Changing a minibinder for a Planctomycetota molybdenum carrier, step by step

The surface covered by the binder lay on a molybdenum carrier protein from Planctomycetota. It comprised parts of two helices and the nearby loops, with tyrosine, proline and leucine side chains set among charged and polar ones.

Target sequence: MAKKMSSKPNHATKPRLWPTKIVSGGQTGVDRAGLDVAIALGIEHGGWCPAGRLSEDGSIPSRYEMQEMRSKEYPPRTEQNVIDSDATLILYEKKLRSGTLLTRRICDRLGKAYLLAKLDVDPPTKIQRWLAQQNPATLNIAGPRESSSPGIYDRSFAFLINVFNEHP

Starting binder, 85 residues: MLLKLLKKGKRKEVEKLFKEFLEEKGFKPEKSDDEELSDYFFDFLEENWEELTGKPKDELEDAFTDEPDYKEVFKFQKKVAKKVK

Here is the predicted structure of the unmutated complex.
């Protein structure tokens, strides 16, 4: 819905650097960090998860506003999250893993915008510039689960806080 | 393309090599789920792709992610995982 400009400066009329919604698959690691950053910053969160709210640490906690696919498999919800988003941010460390590679390939097949961000190499300003260019209303966040990259939840959380709390 | 590797002539070779890979990495079937197993399989393919297929390693991502019959690749992975002691 289009908004009228007021005669006074107003924060609601500034171009946003934040999406209005962050989605993920709800898995441990990068997925969960994205949801928790959204919650911490007051950004709407959501996303698709497997039937039964499956994740490697059991059922995804009810505080996350997830929608369940009919399938218990991970790939269908990965694809649906790409479909339902305007852009995908993929966080990773050493190299892309199988689930993270799937996300990239889905984005390529569907012609959807994405960015790869290597956590210990890429600065938050790289992501901020990309977000300013893409201006996504819904941002999908993807990356390895905790067991595949121990400690990645904490590193992803800290990284994303810097991306969304700092102004370029 | 990945499923072609597993169905013709190469299946037993891939089973043997992947089982050995899982054993070398200390994989425990009772402690792993299907997504973790798929990560092991991708790593195995990355190490062995050129030897198994004669194709460049940079084709692996497409072969792995473009496979239309994930269920059959998944069944293969689980079959091998059950043989690991």
């Amino acid at each position: 819905m289009a908004k009228k400009m007021s005669s006074k400066p107003n924060h609601a009329t500034k171009p946003r650097l934040w999406p209005t919604k962050i989605v993920s698959g709800g898995q441990t690691g990068v997925d969960r960090a994205g949801l928790d950053v959204a919650i911490a910053l007051g950004i709407e969160h959501g996303g698709w998860c497997p039937a039964g709210r499956l994740s490697e640490d059991g059922s995804i906690p009810s505080r996350y506003e997830m929608q369940e696919m009919r399938s218990k498999e991970y790939p269908p919800r990965t694809e649906q999250n790409v479909i339902d988003s305007d852009a995908t941010l993929i966080l990773y460390e050493k190299k892309l893993r199988s689930g993270t590679l799937l996300t990239r390939r889905i984005c390529d097949r569907l012609g959807k915008a994405y960015l790869l961000a290597k956590l210990d190499v890429d600065p938050p300003t790289k992501i901020q510039r990309w977000l300013a260019q893409q201006n996504p209303a819904t941002l999908n966040i993807a990356g390895p689960r905790e067991s595949s990259s121990p400690g990645i939840y904490d590193r992803s959380f800290a990284f994303l806080i810097n991306v969304f709390n700092e102004h370029p | 393309m990945l499923l072609k590797l597993l169905k013709k002539g190469k299946r037993k070779e891939v089973e043997k090599l992947f089982k050995e890979f899982l054993e070398e990495k200390g994989f425990k079937p009772e402690k792993s789920d299907d997504e973790e197993l798929s990560d092991y399989f991708f790593d195995f393919l990355e190490e062995n792709w050129e030897e198994l297929t004669g194709k460049p390693k940079d084709e692996l991502e497409d072969a792995f992610t473009d496979e239309p019959d994930y269920k059959e690749v998944f069944k293969f992975q689980k079959k091998v995982a059950k043989k690991v002691k």

All structures and binding outcomes here were computed, and none was measured.

The first step was E36->A, in the binder's third helix. The glutamate had no assignable contacts, because the starting design could not be placed reliably on the target. According to the structural model, the change increased binding. The binder now took a defined position, with A36 against target R145, which suggested that a small side chain let the helix approach closely. The change was kept.

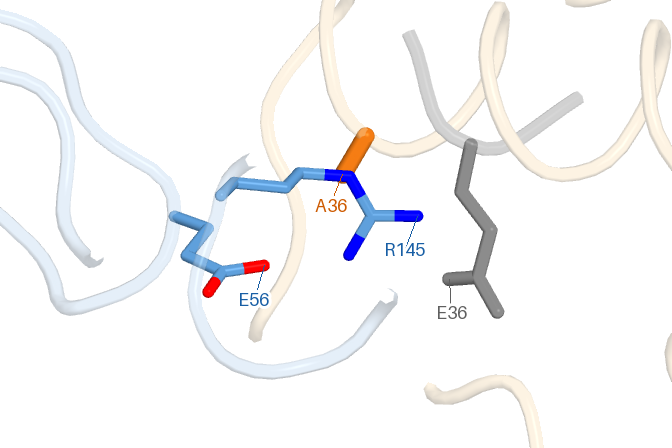
E36->A beside target E56 and R145, with the old side chain gray, the new one orange and target residues blue. Here and below, any dashes link polar atoms that lie close in one sampled model; some don't hold up in repeat predictions, and the text doesn't count them.

Next came D62->N/T65->F, in the fourth helix. D62 had no lasting contact, while T65 rested on target L101 and R105. Predicted affinity improved greatly over the best design so far. N62 hydrogen-bonded to target R105, and F65 spread across target S98, L101, L102 and R105. Binder E61 also gained a salt bridge to that arginine. The ring probably covered the leucines better than threonine could, although the two changes were not tested separately. Both were carried forward.

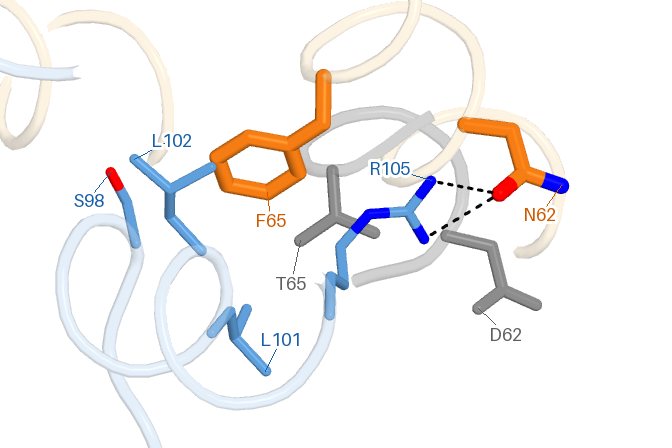
D62->N/T65->F with target S98, L101, L102 and R105.

N62->Q lengthened by one carbon the side chain that hydrogen-bonded to target R105. Binding was computed to be much weaker than in the best design so far. Q62 found no steady partner, and the binder shifted, parting its A36 from target R145. The amide apparently needed the shorter reach of asparagine, which was retained.

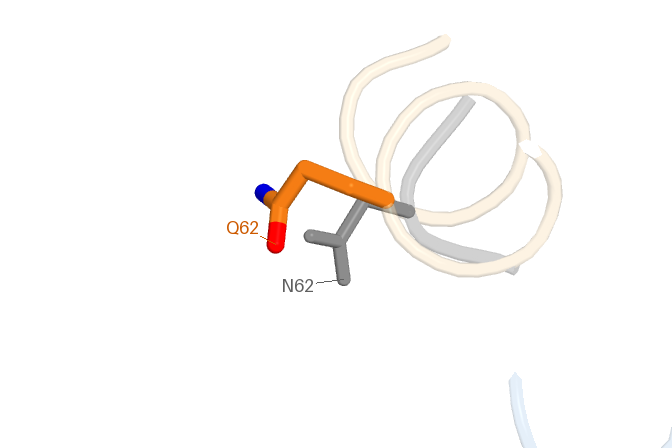
N62->Q with the old binder overlaid on the new pose, and no target residue near enough to draw.

S38->A removed a hydroxyl from the third helix, where the serine had both touched and hydrogen-bonded to target Y74. In the model, this decreased binding sharply. Alanine still touched the tyrosine but could not make the hydrogen bond, a likely cause of the loss. Serine stayed.

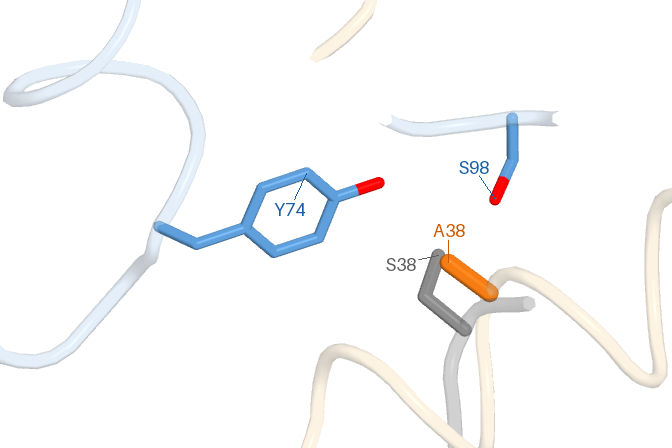
S38->A with target Y74 and S98.

F64->A/D66->E altered the fourth helix, where F64 grazed target S98 and D66 formed a salt bridge with target R105. Predicted affinity declined steeply, and the pair was dropped. A64 only brushed target L101 and R105, E66 had just a glancing contact with the arginine, and the binder moved. The longer acid may have misplaced its charge, or the lost ring may have supported the binder's own fold.

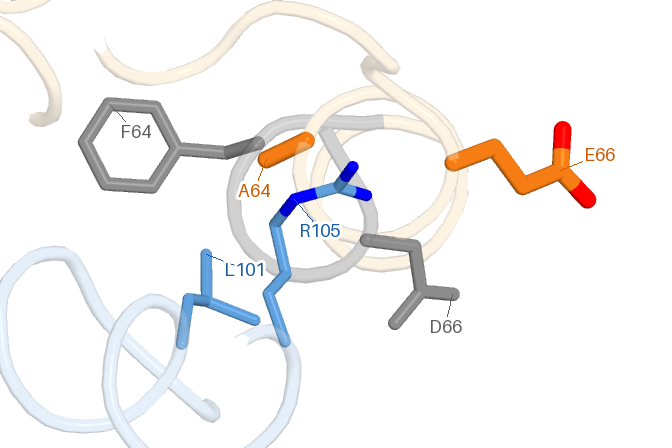
F64->A/D66->E with target L101 and R105, the old binder overlaid on the new pose.

F65->V replaced the ring that covered target S98, L101, L102 and R105. Computed binding was greatly weakened. Valine offered only a backbone hydrogen bond to target R105, and binder D33 and A36 lost contacts further away. This single change suggested that a small hydrophobic side chain could not span the leucine patch. F65 remained.

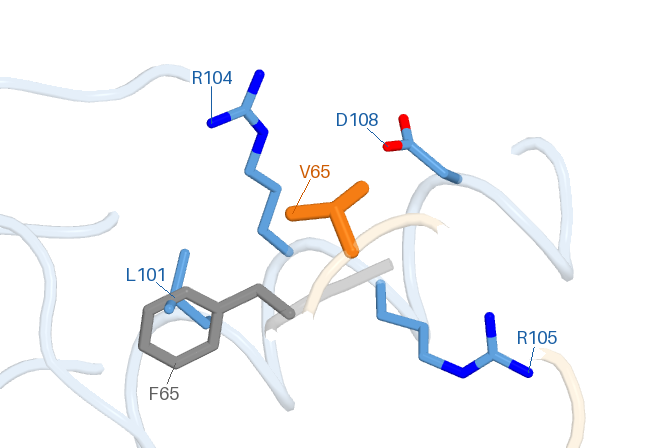
F65->V with target L101, R104, R105 and D108, the old binder overlaid on the new pose.

S32->A/F74->L joined changes in a loop and the fifth helix. S32 had lightly touched target E56, and binder F74 had lain against target E73, Y74 and P75. The model indicated a large decrease in binding. Neither new residue held a contact, and the salt bridge from binder E35 to target R77 disappeared. Loss of the ring's packing was a plausible cause, but the loop change could have contributed. Neither was kept.

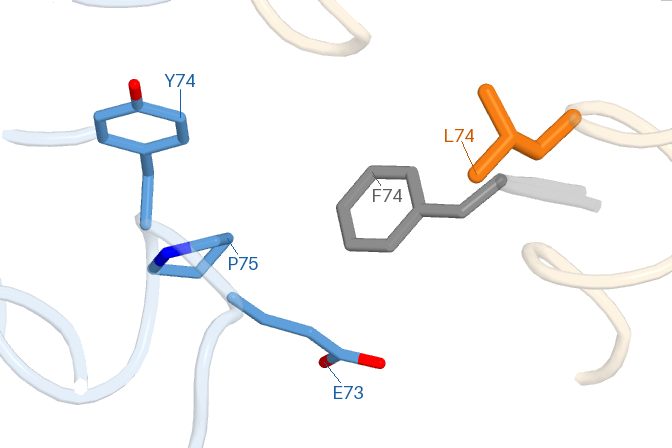
F74->L in the binder, with target E73, Y74 and P75.

E35->T/A36->Q changed neighbours in the third helix. E35 had hydrogen-bonded to target Q27, paired with target R77 and leaned on target Y74 and R145, the last of which A36 also touched. Expected affinity fell far below that of the best design so far, and the pair was rejected. No reliable placement emerged. Threonine may have been too short to replace the glutamate, or glutamine too large for the alanine's space.

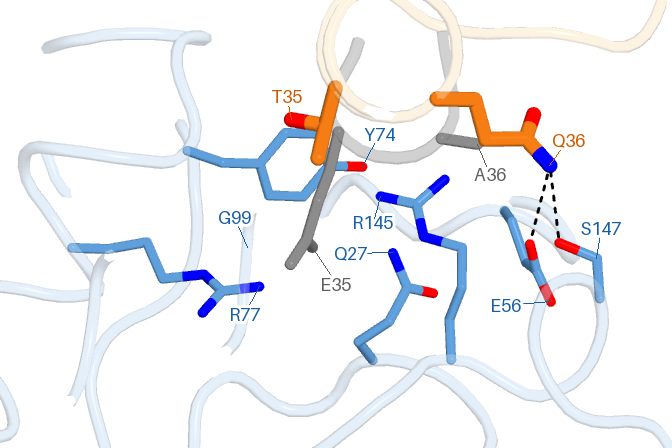
E35->T/A36->Q with target residues including Q27, Y74, R77 and R145.

S38->I put a branched hydrocarbon in place of the serine bonded to target Y74. Binding was predicted to be much weaker, and the binder had no dependable position. Like alanine, isoleucine lacked a hydrogen-bonding side chain, which again pointed to a need for a polar partner beside the tyrosine. The change was discarded.

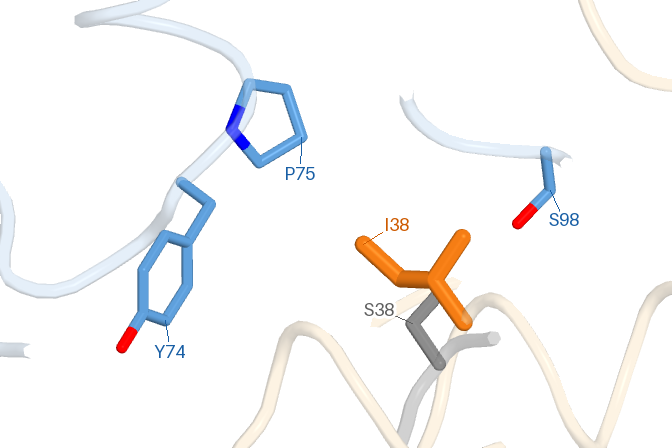
S38->I with target Y74, P75 and S98.

E61->W/D66->Y exchanged two fourth-helix acids, both salt-bridged to target R105, for aromatic residues. According to the model, binding decreased greatly, leaving no trustworthy arrangement to inspect. Rings can stack on arginine, but here they probably could not make up for the two lost charge pairs. Both acids stayed.

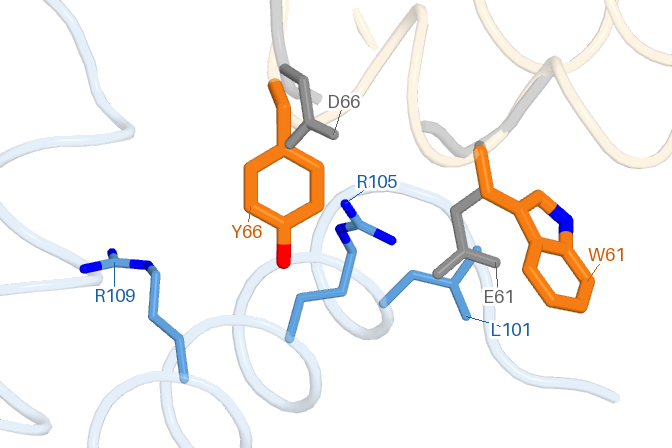
E61->W/D66->Y overlaid on the earlier pose, with target L101, R105 and R109.

A36->Y enlarged the residue tucked against target R145. Predicted affinity showed a large decline, and the binder could not be positioned with confidence. The result fitted the idea that this part of the third helix had little room to spare. Alanine was retained.

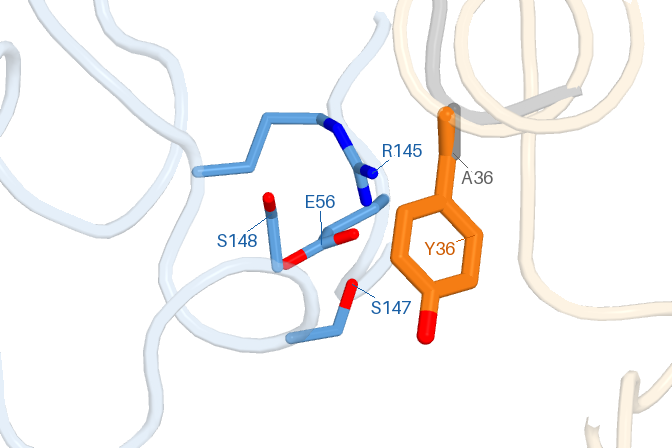
A36->Y overlaid on the earlier pose, with target E56, R145, S147 and S148.

E35->R/S38->H reversed the charge of the glutamate that contacted target Q27, Y74, R77 and R145, and replaced the serine bonded to target Y74. Computed binding improved relative to the best design so far. R35 lay against target Y74, G99 and R145 and hydrogen-bonded to target T100 and the backbone of target G143. H38 preserved both the packing and the hydrogen bond with the tyrosine, and binder S32 gained a backbone-to-backbone bond with target E56. The new bonds may have outweighed the repulsion of R35 by target R77 and R145, though neither change could take sole credit. Both were carried forward.

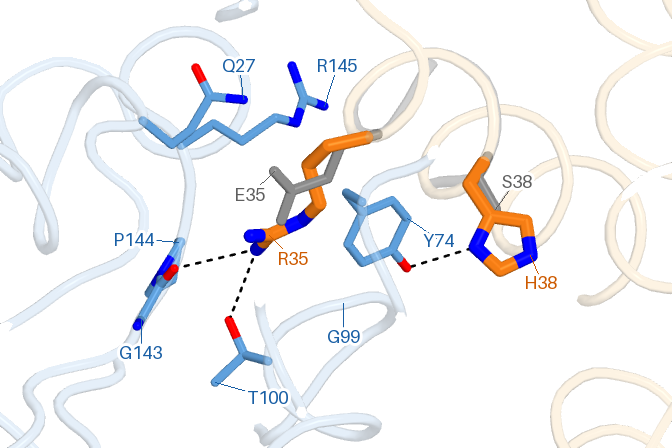
E35->R/S38->H with target residues including Y74, T100, G143 and R145.

F74->W enlarged the binder ring that lay against target E73, Y74 and P75. In the structural model, binding decreased sharply, and no convincing placement was found. Tryptophan may have fitted this surface less well than phenylalanine, but there were no contacts to confirm it. F74 stayed.

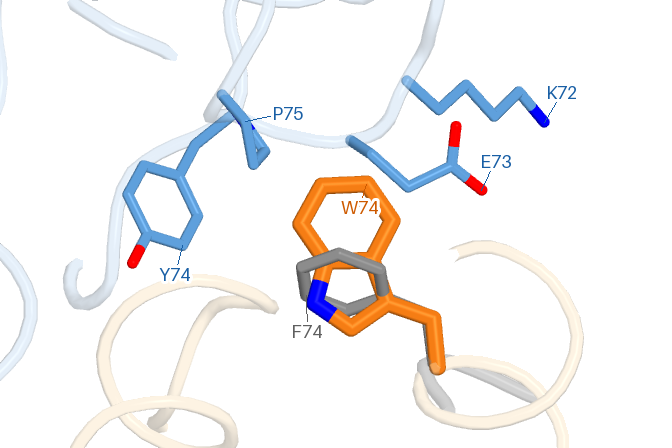
F74->W overlaid on the earlier pose, with target K72, E73, Y74 and P75.

R35->E/E61->D removed the arginine bonded to target T100 and G143, and shortened the acid that touched target L101 and paired with target R105. Predicted affinity declined from the best design so far. E35 recovered its earlier contacts, including the salt bridge to target R77, whereas D61 scarcely reached target R105. Losing either the arginine's hydrogen bonds or the salt bridge at position 61 could explain the result. The pair was not kept.

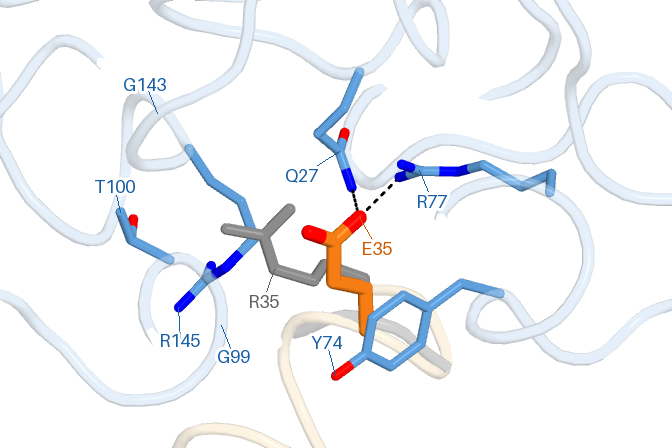
R35->E with target residues including Q27, Y74, R77 and R145.

E61->V/F74->E took away the acid paired with target R105 and the ring resting on target E73, Y74 and P75. Binding was computed to be greatly weakened, with no reliable position for the binder. Valine could not form a salt bridge, and the new glutamate might have been repelled by target E73. Both changes were dropped.

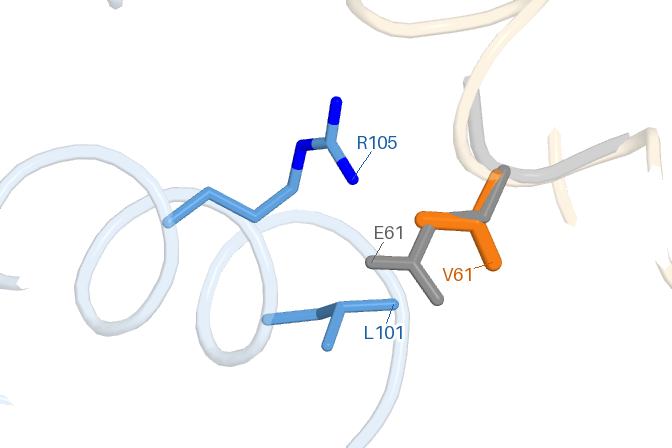
E61->V overlaid on the earlier pose, with target L101 and R105.

E46->D/F74->W shortened a third-helix acid salt-bridged to target K95 and again replaced the ring on target E73, Y74 and P75. According to the model, binding decreased, and neither change was kept. D46 held the salt bridge, and W74 touched target Y74 and P75 but not E73. Binder S32 and D33 lost their hydrogen bonds to the backbone of target E56. Tryptophan again seemed the poorer fit, but the contacts did not explain why the pair fared less badly than F74->W alone.

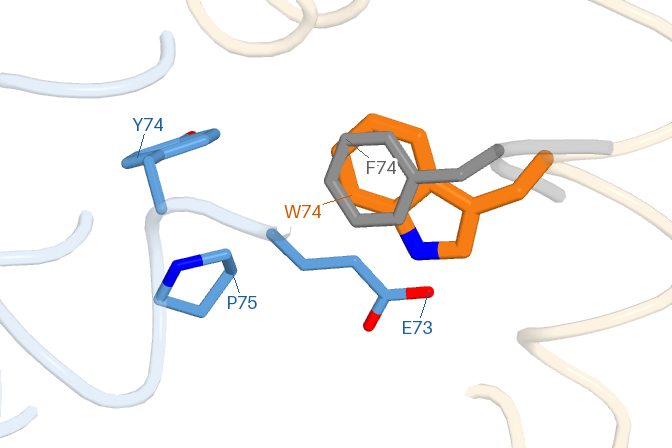
F74->W in the binder, with target E73, Y74 and P75.

A36->W put the largest side chain where alanine met target R145. Predicted affinity fell steeply, and the change was rejected. W36 touched target Q27, E56, Y74 and R145, but the binder shifted, and its S32 and D33 lost hydrogen bonds to target E56 and Q27, respectively. The ring seemed to gain its contacts by displacing those of its neighbours.

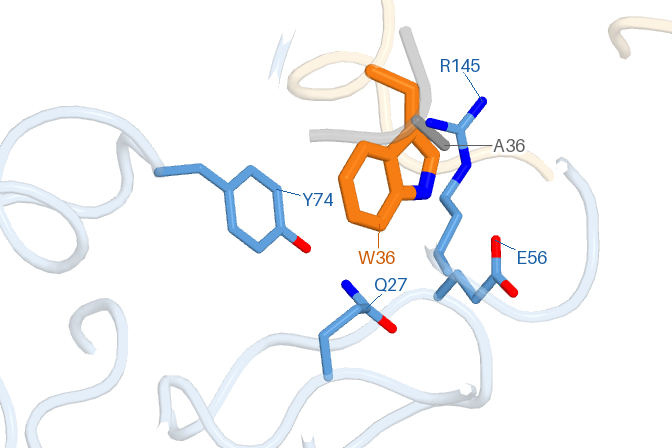
A36->W with target Q27, E56, Y74 and R145.

The best design overall carried E35->R/E36->A/S38->H/D62->N/T65->F. It had a confidently modelled interface and was predicted to bind far better than the starting design.

Final sequence: MLLKLLKKGKRKEVEKLFKEFLEEKGFKPEKSDDRALHDYFFDFLEENWEELTGKPKDELENAFFDEPDYKEVFKFQKKVAKKVK

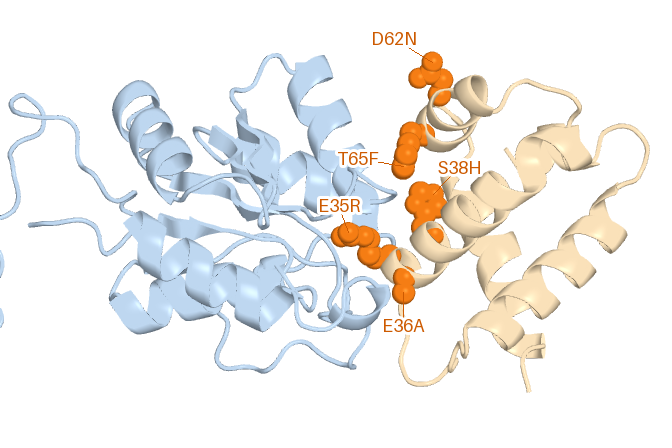
The whole final complex, with the target pale blue, the binder pale orange and side chains that differ from the start as orange spheres.

The predictions favored an interface carried mainly by three binder helices. In the third, they favored a small alanine at 36 against target R145 and a hydrogen-bonding side chain at 38 for target Y74, with H38 and R35 the best combination tried. Binder D39, D43 and E46 paired with target R145, R97 and K95, respectively, although the first two were never varied. In the fourth helix, they favored a broad phenylalanine at 65 over target L101 and L102, with binder E61, N62 and D66 gathered around target R105. In the fifth, they favored phenylalanine at 74 against target E73, Y74 and P75.

The predictions disfavored bulk at binder position 36, nonpolar side chains at 38, a small residue at 65 and every variant that replaced F74. They also went against variants that lengthened, shortened or removed the polar side chains around target R105, where reach appeared to matter along with chemistry.